# Reading side-chain swaps in a minibinder for a HEAT repeat protein

The target is a bacterial HEAT repeat domain-containing protein, or possibly one domain of it.

Target sequence: MITRLEAFSFLESHQPMPSDEKLTEIEIKKYEEVRTFFINNPDEQCVPLFLNSFGGKDGLGIYQMVEDVITMYKKEIVLPHILQALKNPYEGVQYWCIQIASNFPDESLLSPLSVFLQSEDQDIKAAAITAIAQLALNHIKAYEVLEILQKEIKEISDMDTKEFVIEVLTDIQNSI

The binder is a 63-residue miniprotein with two helices.

Starting binder sequence: MKTKKELALELLEEYLEKLEEQLKELIESKEDKGYGRAIIIRKIYNTKKKIKKVEKYDDSEER

Computed backbone of the complex, before any changes:
Amino acid sequence: MITRLEAFSFLESHQPMPSDEKLTEIEIKKYEEVRTFFINNPDEQCVPLFLNSFGGKDGLGIYQMVEDVITMYKKEIVLPHILQALKNPYEGVQYWCIQIASNFPDESLLSPLSVFLQSEDQDIKAAAITAIAQLALNHIKAYEVLEILQKEIKEISDMDTKEFVIEVLTDIQNSI
Amino acid sequence: MKTKKELALELLEEYLEKLEEQLKELIESKEDKGYGRAIIIRKIYNTKKKIKKVEKYDDSEER
Repeated sequence: MITRLEAFSFLESHQPMPSDEKLTEIEIKKYEEVRTFFINNPDEQCVPLFLNSFGGKDGLGIYQMVEDVITMYKKEIVLPHILQALKNPYEGVQYWCIQIASNFPDESLLSPLSVFLQSEDQDIKAAAITAIAQLALNHIKAYEVLEILQKEIKEISDMDTKEFVIEVLTDIQNSI
Repeated sequence: MKTKKELALELLEEYLEKLEEQLKELIESKEDKGYGRAIIIRKIYNTKKKIKKVEKYDDSEER
């Protein structure tokens, strides 16, 4: 069983984790142990450390459930750290923080998230579309979001993403 | 003990189970607005693709 000091030390030395290609079994196992530790031992100081820990878009399964730790805390605690982490140049941090931001809808997210609509990375772009759609579906700037996504769909060449945006646009229009 | 491939599959399958439970709960809801369905369905699709990718992972680095 790891200690609190070991859990924080691990996160502090992995800002971010290695890229997906360089992840080892030891690092995968330790990251999961640290995630489980903070599920069982709440401490809000872990929030910015997790948000800046994402070393790649894949992570071989270790990043998908980090939101379970982050959602233990109130929006007022998390949102400032999300806004800061979205400025991080590491694409892994961007990718996962955009997705985690979907759990904390707030009007302050629209402008930072909209930057990622211009990403050459289709996974990051799709994550941004999802997070922005969640704002509208929570009645935050819904008409503005609708206009943004209607304009964005014209530039999408990926069929899976285009179909997704069509479904999202329908949902937003029906919820107004 | 567990290889990188085995660890990854365990984590991804646990996440997939979570997503499928979320979809089931959403479908059973009277307030099916579709946005949660579309989003969860896309996550399930992407997770299944990641699982297939990992199943083909070459573990030659362990030799």

At the outset, binder helix 1 lies along target E25, I28, E32 and the stretch from L60 to D68, a surface mixing acidic and greasy groups. Helix 2 reaches toward target Q134, L137 and F164. All structures and outcomes here are computed, and none is measured. Swapped residues always belong to the binder, and each mutant is compared with the current lead, initially the starting design.

## Mutant 1

Binder A8 touches target L60, Y15 meets Q64 and M65, Y35 meets L137, and A38 grazes F164. What follows from A8→L, Y15→T, Y35→W and A38→Y?

Prediction: Computed binding goes down sharply. The mutant cannot be placed reliably, so contacts offer no explanation. Three enlarged side chains may crowd the interface while threonine gives up an aromatic surface.

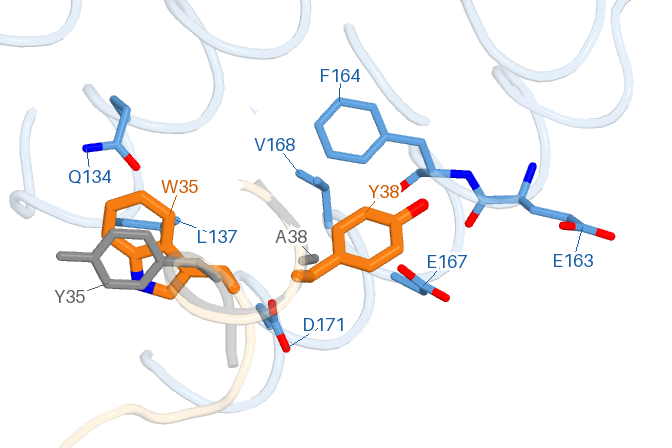
Y35→W and A38→Y are overlaid on the earlier pose near target L137, F164 and D171, with old side chains gray, new ones orange and target residues blue. In every panel, a dashed line is a polar contact in that particular model; only those that persist from model to model count as bonds in the text.

## Mutant 2

Binder L7 rests against target E25 and I28, Y35 meets L137, V54 brushes L60, and G34 has no partner. How do L7→V, G34→A, Y35→F and V54→S fare?

Prediction: The set is predicted to be very harmful. V7 keeps only I28, F35 moves to target P105 and N138, and S54 leaves L60. Binder Y15 gains a hydrogen bond, but E14 and I39 lose contacts, suggesting looser packing overall.

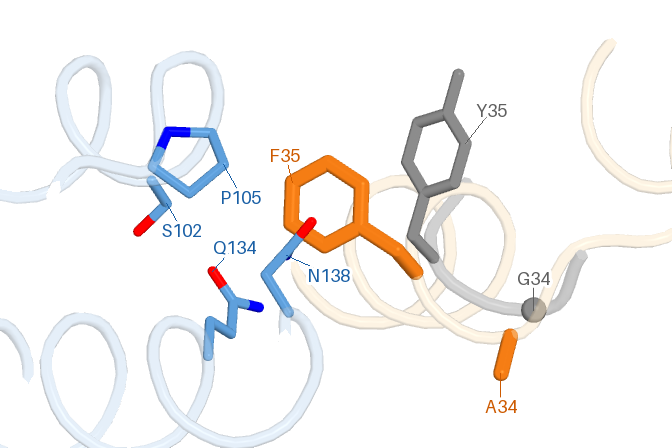
Y35→F and G34→A appear near target P105 and N138, with the old binder overlaid on the new pose.

## Mutant 3

Binder A8 contacts target L60, Y35 contacts L137, K50 skims the area around Q64 and W96, and G34 is free. What do A8→Y, G34→R, Y35→W and K50→N do?

Prediction: This mutant is predicted to bind far worse, with no dependable placement. It shares W35 and an enlarged position 8 with mutant 1, making both suspects without isolating either.

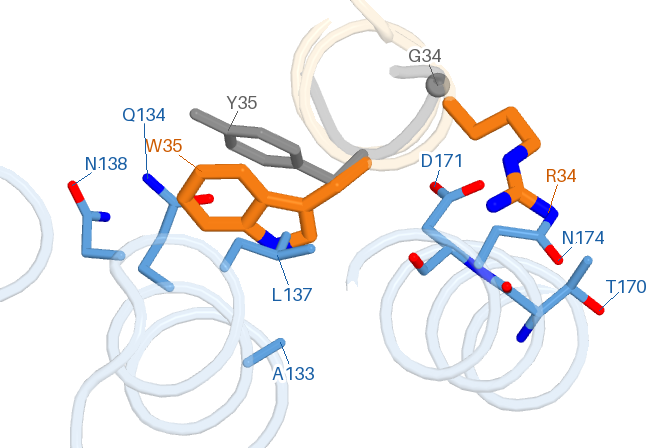
Y35→W and G34→R are overlaid on the earlier pose beside target L137, N138 and D171.

## Mutant 4

Binder K50 lightly contacts target K57, D58, Q64 and W96, while E61 has no steady partner. What is the effect of K50→Y and E61→L?

Prediction: Predicted affinity decreases greatly. Y50 hydrogen-bonds to the target K57 backbone and lies against D58, G61, Q64 and W96. However, the binder shifts, parting A8 from target L60 and L11 from target G61 and I62. Gains on helix 2 may come at the expense of helix 1.

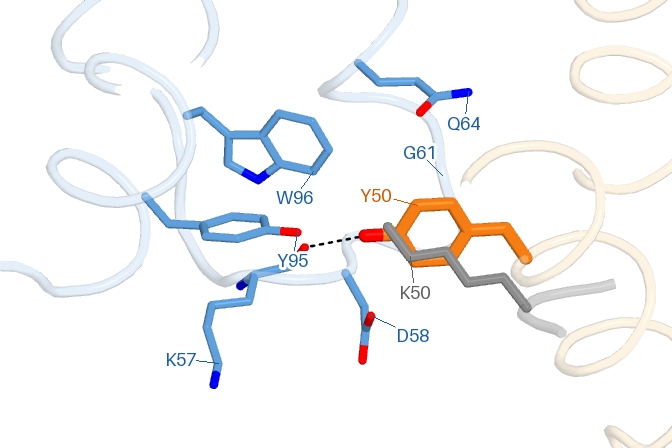
K50→Y is shown among target K57, D58, Q64 and W96.

## Mutant 5

Binder A8 touches target L60, L11 spans E32, G61 and I62, L12 meets G61, and E14 meets M65. How does helix 1 respond to A8→F, L11→Y, L12→Q and E14→M?

Prediction: Computed binding goes down. F8, Y11 and M14 keep the same partners, while Q12 only grazes target G61 and Q64. The rings find nothing new, and glutamine probably covers the exposed backbone at G61 less well than leucine.

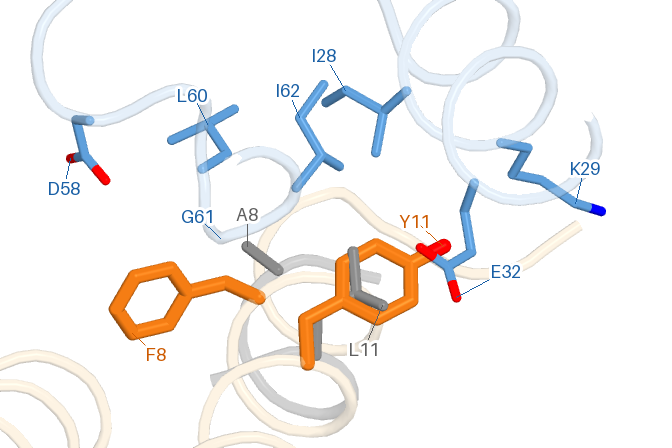
L11→Y and A8→F are shown near target I28, E32, L60 and I62.

## Mutant 6

Binder L11 contacts target E32, G61 and I62, and I39 contacts T130, Q134 and F164. A38 grazes F164, and K53 is unpartnered. What comes of L11→V, A38→M, I39→V and K53→R?

Prediction: The mutant is predicted to bind much worse. M38 finds a patch around target L137 and V168, and R53 forms a salt bridge with D123. Yet V11 keeps only G61 and V39 only Q134, so the shortened side chains may cost more than those gains repay.

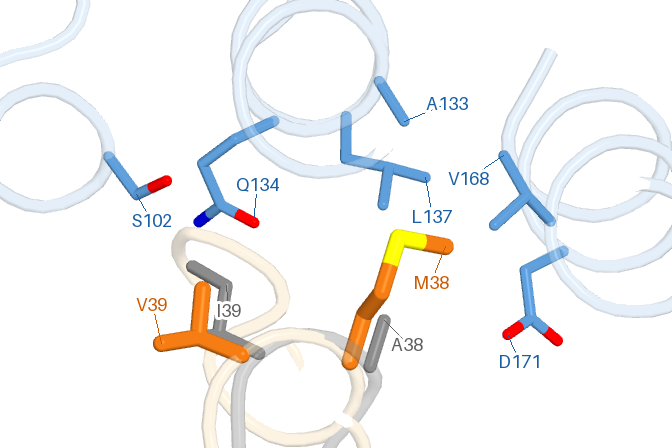
A38→M and I39→V appear near target Q134, L137 and V168, with the old binder overlaid on the new pose.

## Mutant 7

Binder L11 reaches target E32, G61 and I62, Y15 meets Q64 and M65, K18 pairs with D68, and K33 is free. What about L11→T, Y15→H, K18→E and K33→I?

Prediction: These swaps are predicted to be strongly harmful. H15 adds a hydrogen bond to target Q64, but T11 retains only G61 and E18 loses the salt bridge. Reduced hydrophobic cover and a charge reversal beside an acid are plausible causes.

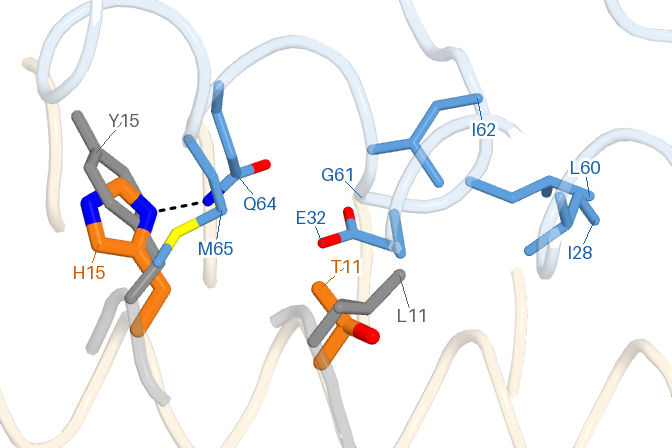
L11→T and Y15→H are shown near target G61, Q64 and M65.

## Mutant 8

Binder L11 contacts target E32, G61 and I62, and K50 skims Q64 and W96. Binder E61 is free, and E62 sits near the like-charged target E25. What results from L11→I, K50→Y, E61→L and E62→D?

Prediction: Predicted affinity increases, and this becomes the current lead. In a shifted pose, I11 meets target E32 and M65, and Y50 covers G61, Q64 and W96. Binder Y15 hydrogen-bonds to target D68 as K18 lets go, and R42 pairs with target E67.

Only L11→I and E62→D separate this from mutant 4, so one or both make the difference. Isoleucine may suit the new pose, and D62 no longer sits close to target E25, which may ease repulsion.

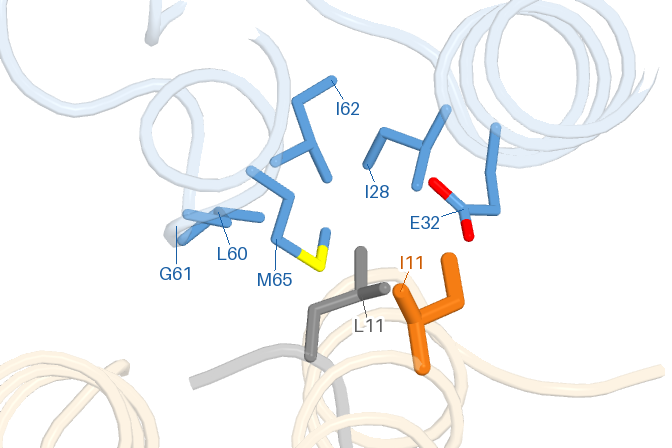
L11→I is shown near target I28, E32 and M65.

## Mutant 9

Neither binder Q22 nor R63 steadily contacts the target. Do Q22→E and R63→Q matter?

Prediction: The pair is predicted to be harmless, and the current lead stays. Both new residues also lack partners, consistent with essentially unchanged computed binding.

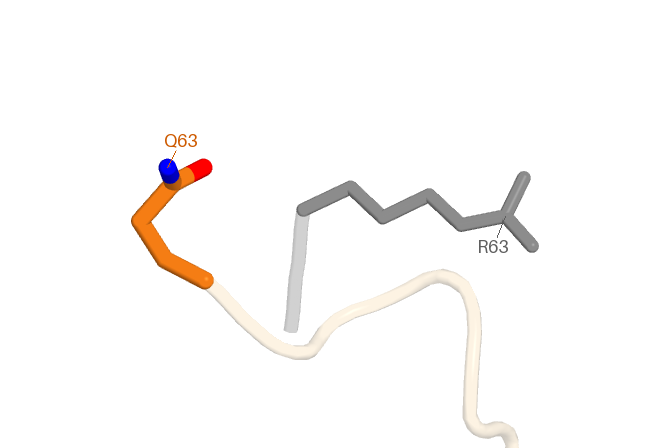
R63→Q appears with the old binder overlaid on the new pose and no target residue close enough to draw.

## Mutant 10

Binder L7 contacts target E25, I28 and K29, Y15 and K43 both engage D68, and Y50 covers G61, Q64 and W96. What happens with L7→D, Y15→M, K43→E and Y50→L?

Prediction: Computed binding goes down steeply, and no trustworthy pose emerges. Probably the new acids are repelled by target E25 and D68, while losing both tyrosines removes broad contacts and a hydrogen bond.

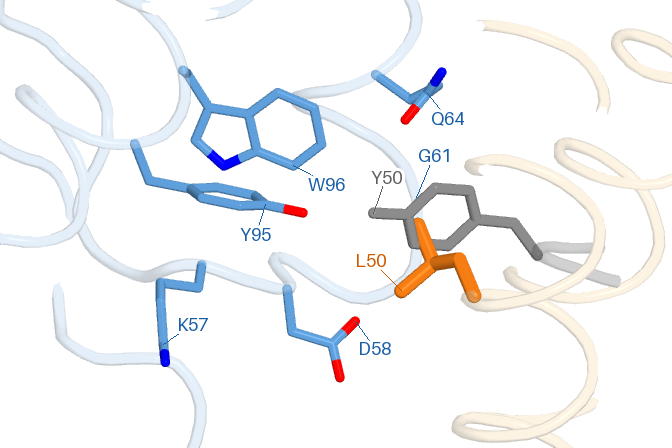
Y50→L is shown near target G61, Q64 and W96.

## Mutant 11

Binder A8 and Y57 touch target L60, R42 forms a salt bridge with E67, and K49 is free. How do A8→L, R42→V, K49→R and Y57→L perform?

Prediction: The mutant is predicted to bind far worse. L8 adds target I28, but V42 cannot pair with E67, and binder K4, V54 and L57 withdraw from L60. The lost bridge and disturbed packing are likely contributors.

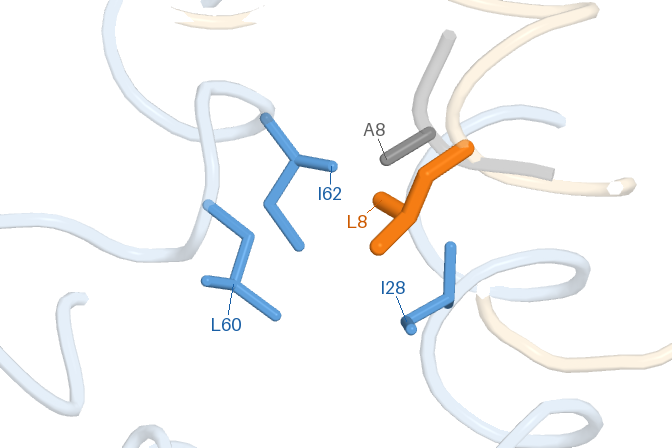
A8→L is shown beside target I28, L60 and I62.

## Mutant 12

Binder L7 lies against target E25, I28 and K29, while Y35 now has no partner. What do L7→V and Y35→E bring?

Prediction: The pair is predicted to be helpful and is carried forward. V7 keeps those contacts, E35 stays unpartnered, and binder I11 gains target I28. Smaller valine may let helix 1 settle closer, though neither swap is isolated. L7→V also appears in mutant 2, so context seems to matter.

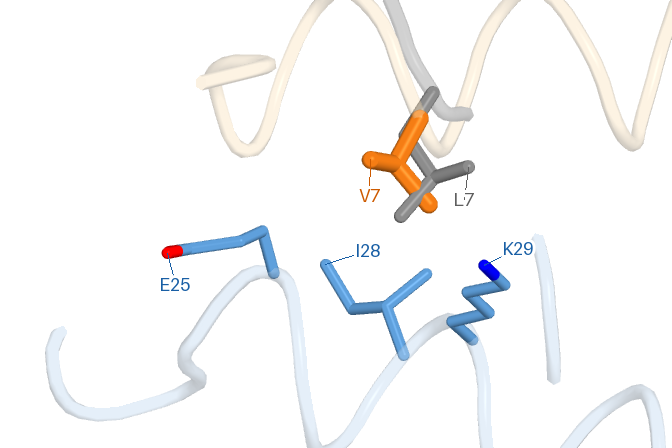
L7→V is shown against target E25, I28 and K29.

## Mutant 13

Binder K53 forms a salt bridge with target D58, while K30, G36 and I40 are unpartnered. What follows from K30→G, G36→E, I40→A and K53→M?

Prediction: Computed binding holds about level, so the current lead remains. M53 only brushes D58, while binder K4 gains a hydrogen bond to the target D20 backbone. The bridge may be dispensable, or its loss offset.

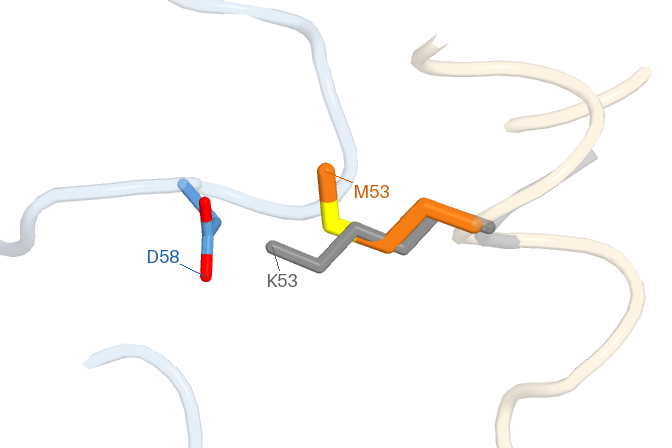
K53→M is shown next to target D58.

## Mutant 14

Binder V7 touches target E25, I28 and K29, and I11 touches I28, E32 and M65. N46 grazes Q64, and K53 pairs with D58. How do V7→T, I11→M, N46→K and K53→H fare?

Prediction: Predicted affinity decreases markedly. T7 hydrogen-bonds to target E25 but leaves I28, M11 trades M65 for K29, and H53 hydrogen-bonds to D58. These polar bonds apparently fail to replace the hydrophobic fit.

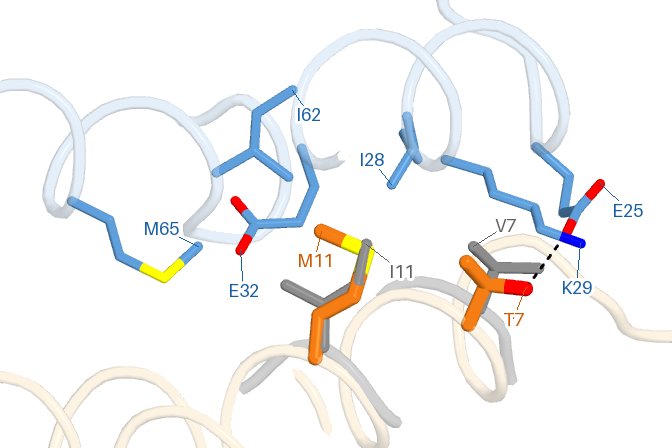
I11→M and V7→T are shown near target E25, I28, K29 and M65.

## Mutant 15

Binder M1 brushes target E25, I11 spans I28, E32 and M65, L12 meets G61, and V54 meets L60. What is the effect of M1→A, I11→L, L12→I and V54→G?

Prediction: The set is predicted to be very harmful. I12 keeps target G61, but L11 retains only E32 and G54 loses L60. Side-chain shape seems to matter at position 11, and glycine may also loosen helix 2.

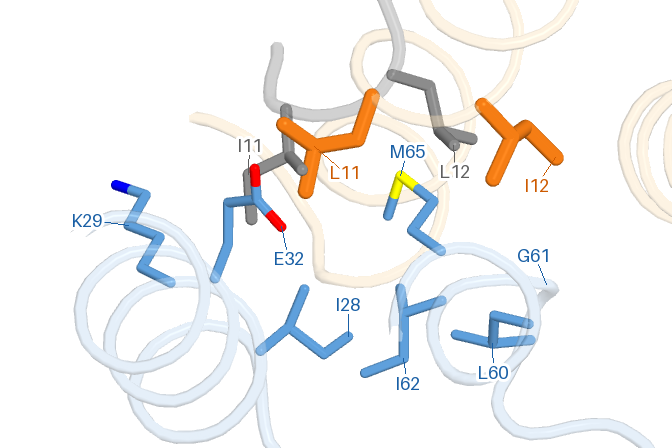
I11→L and L12→I are shown near target I28, E32, G61 and M65.

## Mutant 16

Binder K5 grazes target L60, V7 contacts E25, I28 and K29, L12 meets G61, and Y50 covers G61, Q64 and W96. What comes of K5→S, V7→E, L12→K and Y50→A?

Prediction: This mutant is predicted to bind much worse, and its pose shifts. K12 hydrogen-bonds to target G61 and Q64, but E7 sits near the like-charged E25, and A50 gives up Q64 and W96. Repulsion and lost aromatic packing probably dominate.

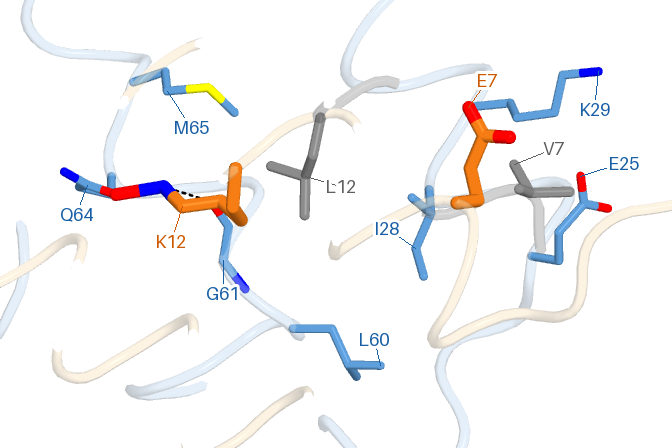
L12→K and V7→E are shown near target E25, K29, G61 and Q64.

## Mutant 17

Binder T3 brushes target E25, while R37, K56 and R63 have no steady partners. What do T3→S, R37→I, K56→E and R63→Q do?

Prediction: Computed binding goes up, giving a new current lead. Q63 rests against target K22 and forms a backbone-to-backbone hydrogen bond with E21. Binder K4 and Y57 gain hydrogen bonds to the target D20 backbone. Securing the tail may help, but R63→Q makes no contact in mutant 9, so it cannot take sole credit.

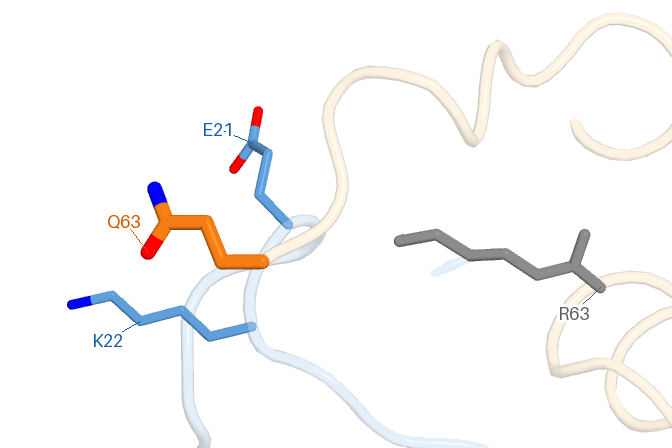
R63→Q appears beside target E21 and K22, with the old binder overlaid on the new pose.

## What the target wants

Mutant 17 is the best design overall, combining its own swaps with those of mutants 8 and 12. It is predicted to bind far better than the starting design, with a confidently modelled interface.

Final binder sequence: MKSKKEVALEILEEYLEKLEEQLKELIESKEDKGEGIAIIIRKIYNTKKYIKKVEEYDDSLDQ

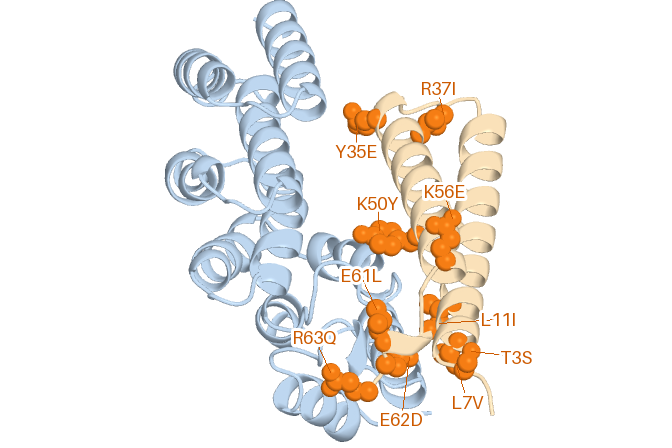
The final complex shows the target in pale blue, the binder in pale orange and side chains that differ from the start as orange spheres.

On helix 1, the predictions favor compact hydrophobic side chains: V7 and I11 around target I28, small A8 against L60, and L12 over G61 and M65. They also favor tyrosines that both pack and offer a hydroxyl, with binder Y15 at target M65 and D68, Y50 at Q64 and W96, and Y57 at L60 and D20. Binder V54 adds greasy cover for target L60.

Around this core, positive binder R42 and K43 complement target E67 and D68, while the K53 bridge to target D58 appears less essential. Binder K4 and Q63 hydrogen-bond to the target backbone between D20 and L23, and T47 to target Q64.

The predictions argue against acids facing target E25 or D68, bulk at binder position 8, polar replacements at 7, 11 and 12, and smaller side chains at 50 and 54. Because the swaps come in groups, these are trends rather than isolated effects.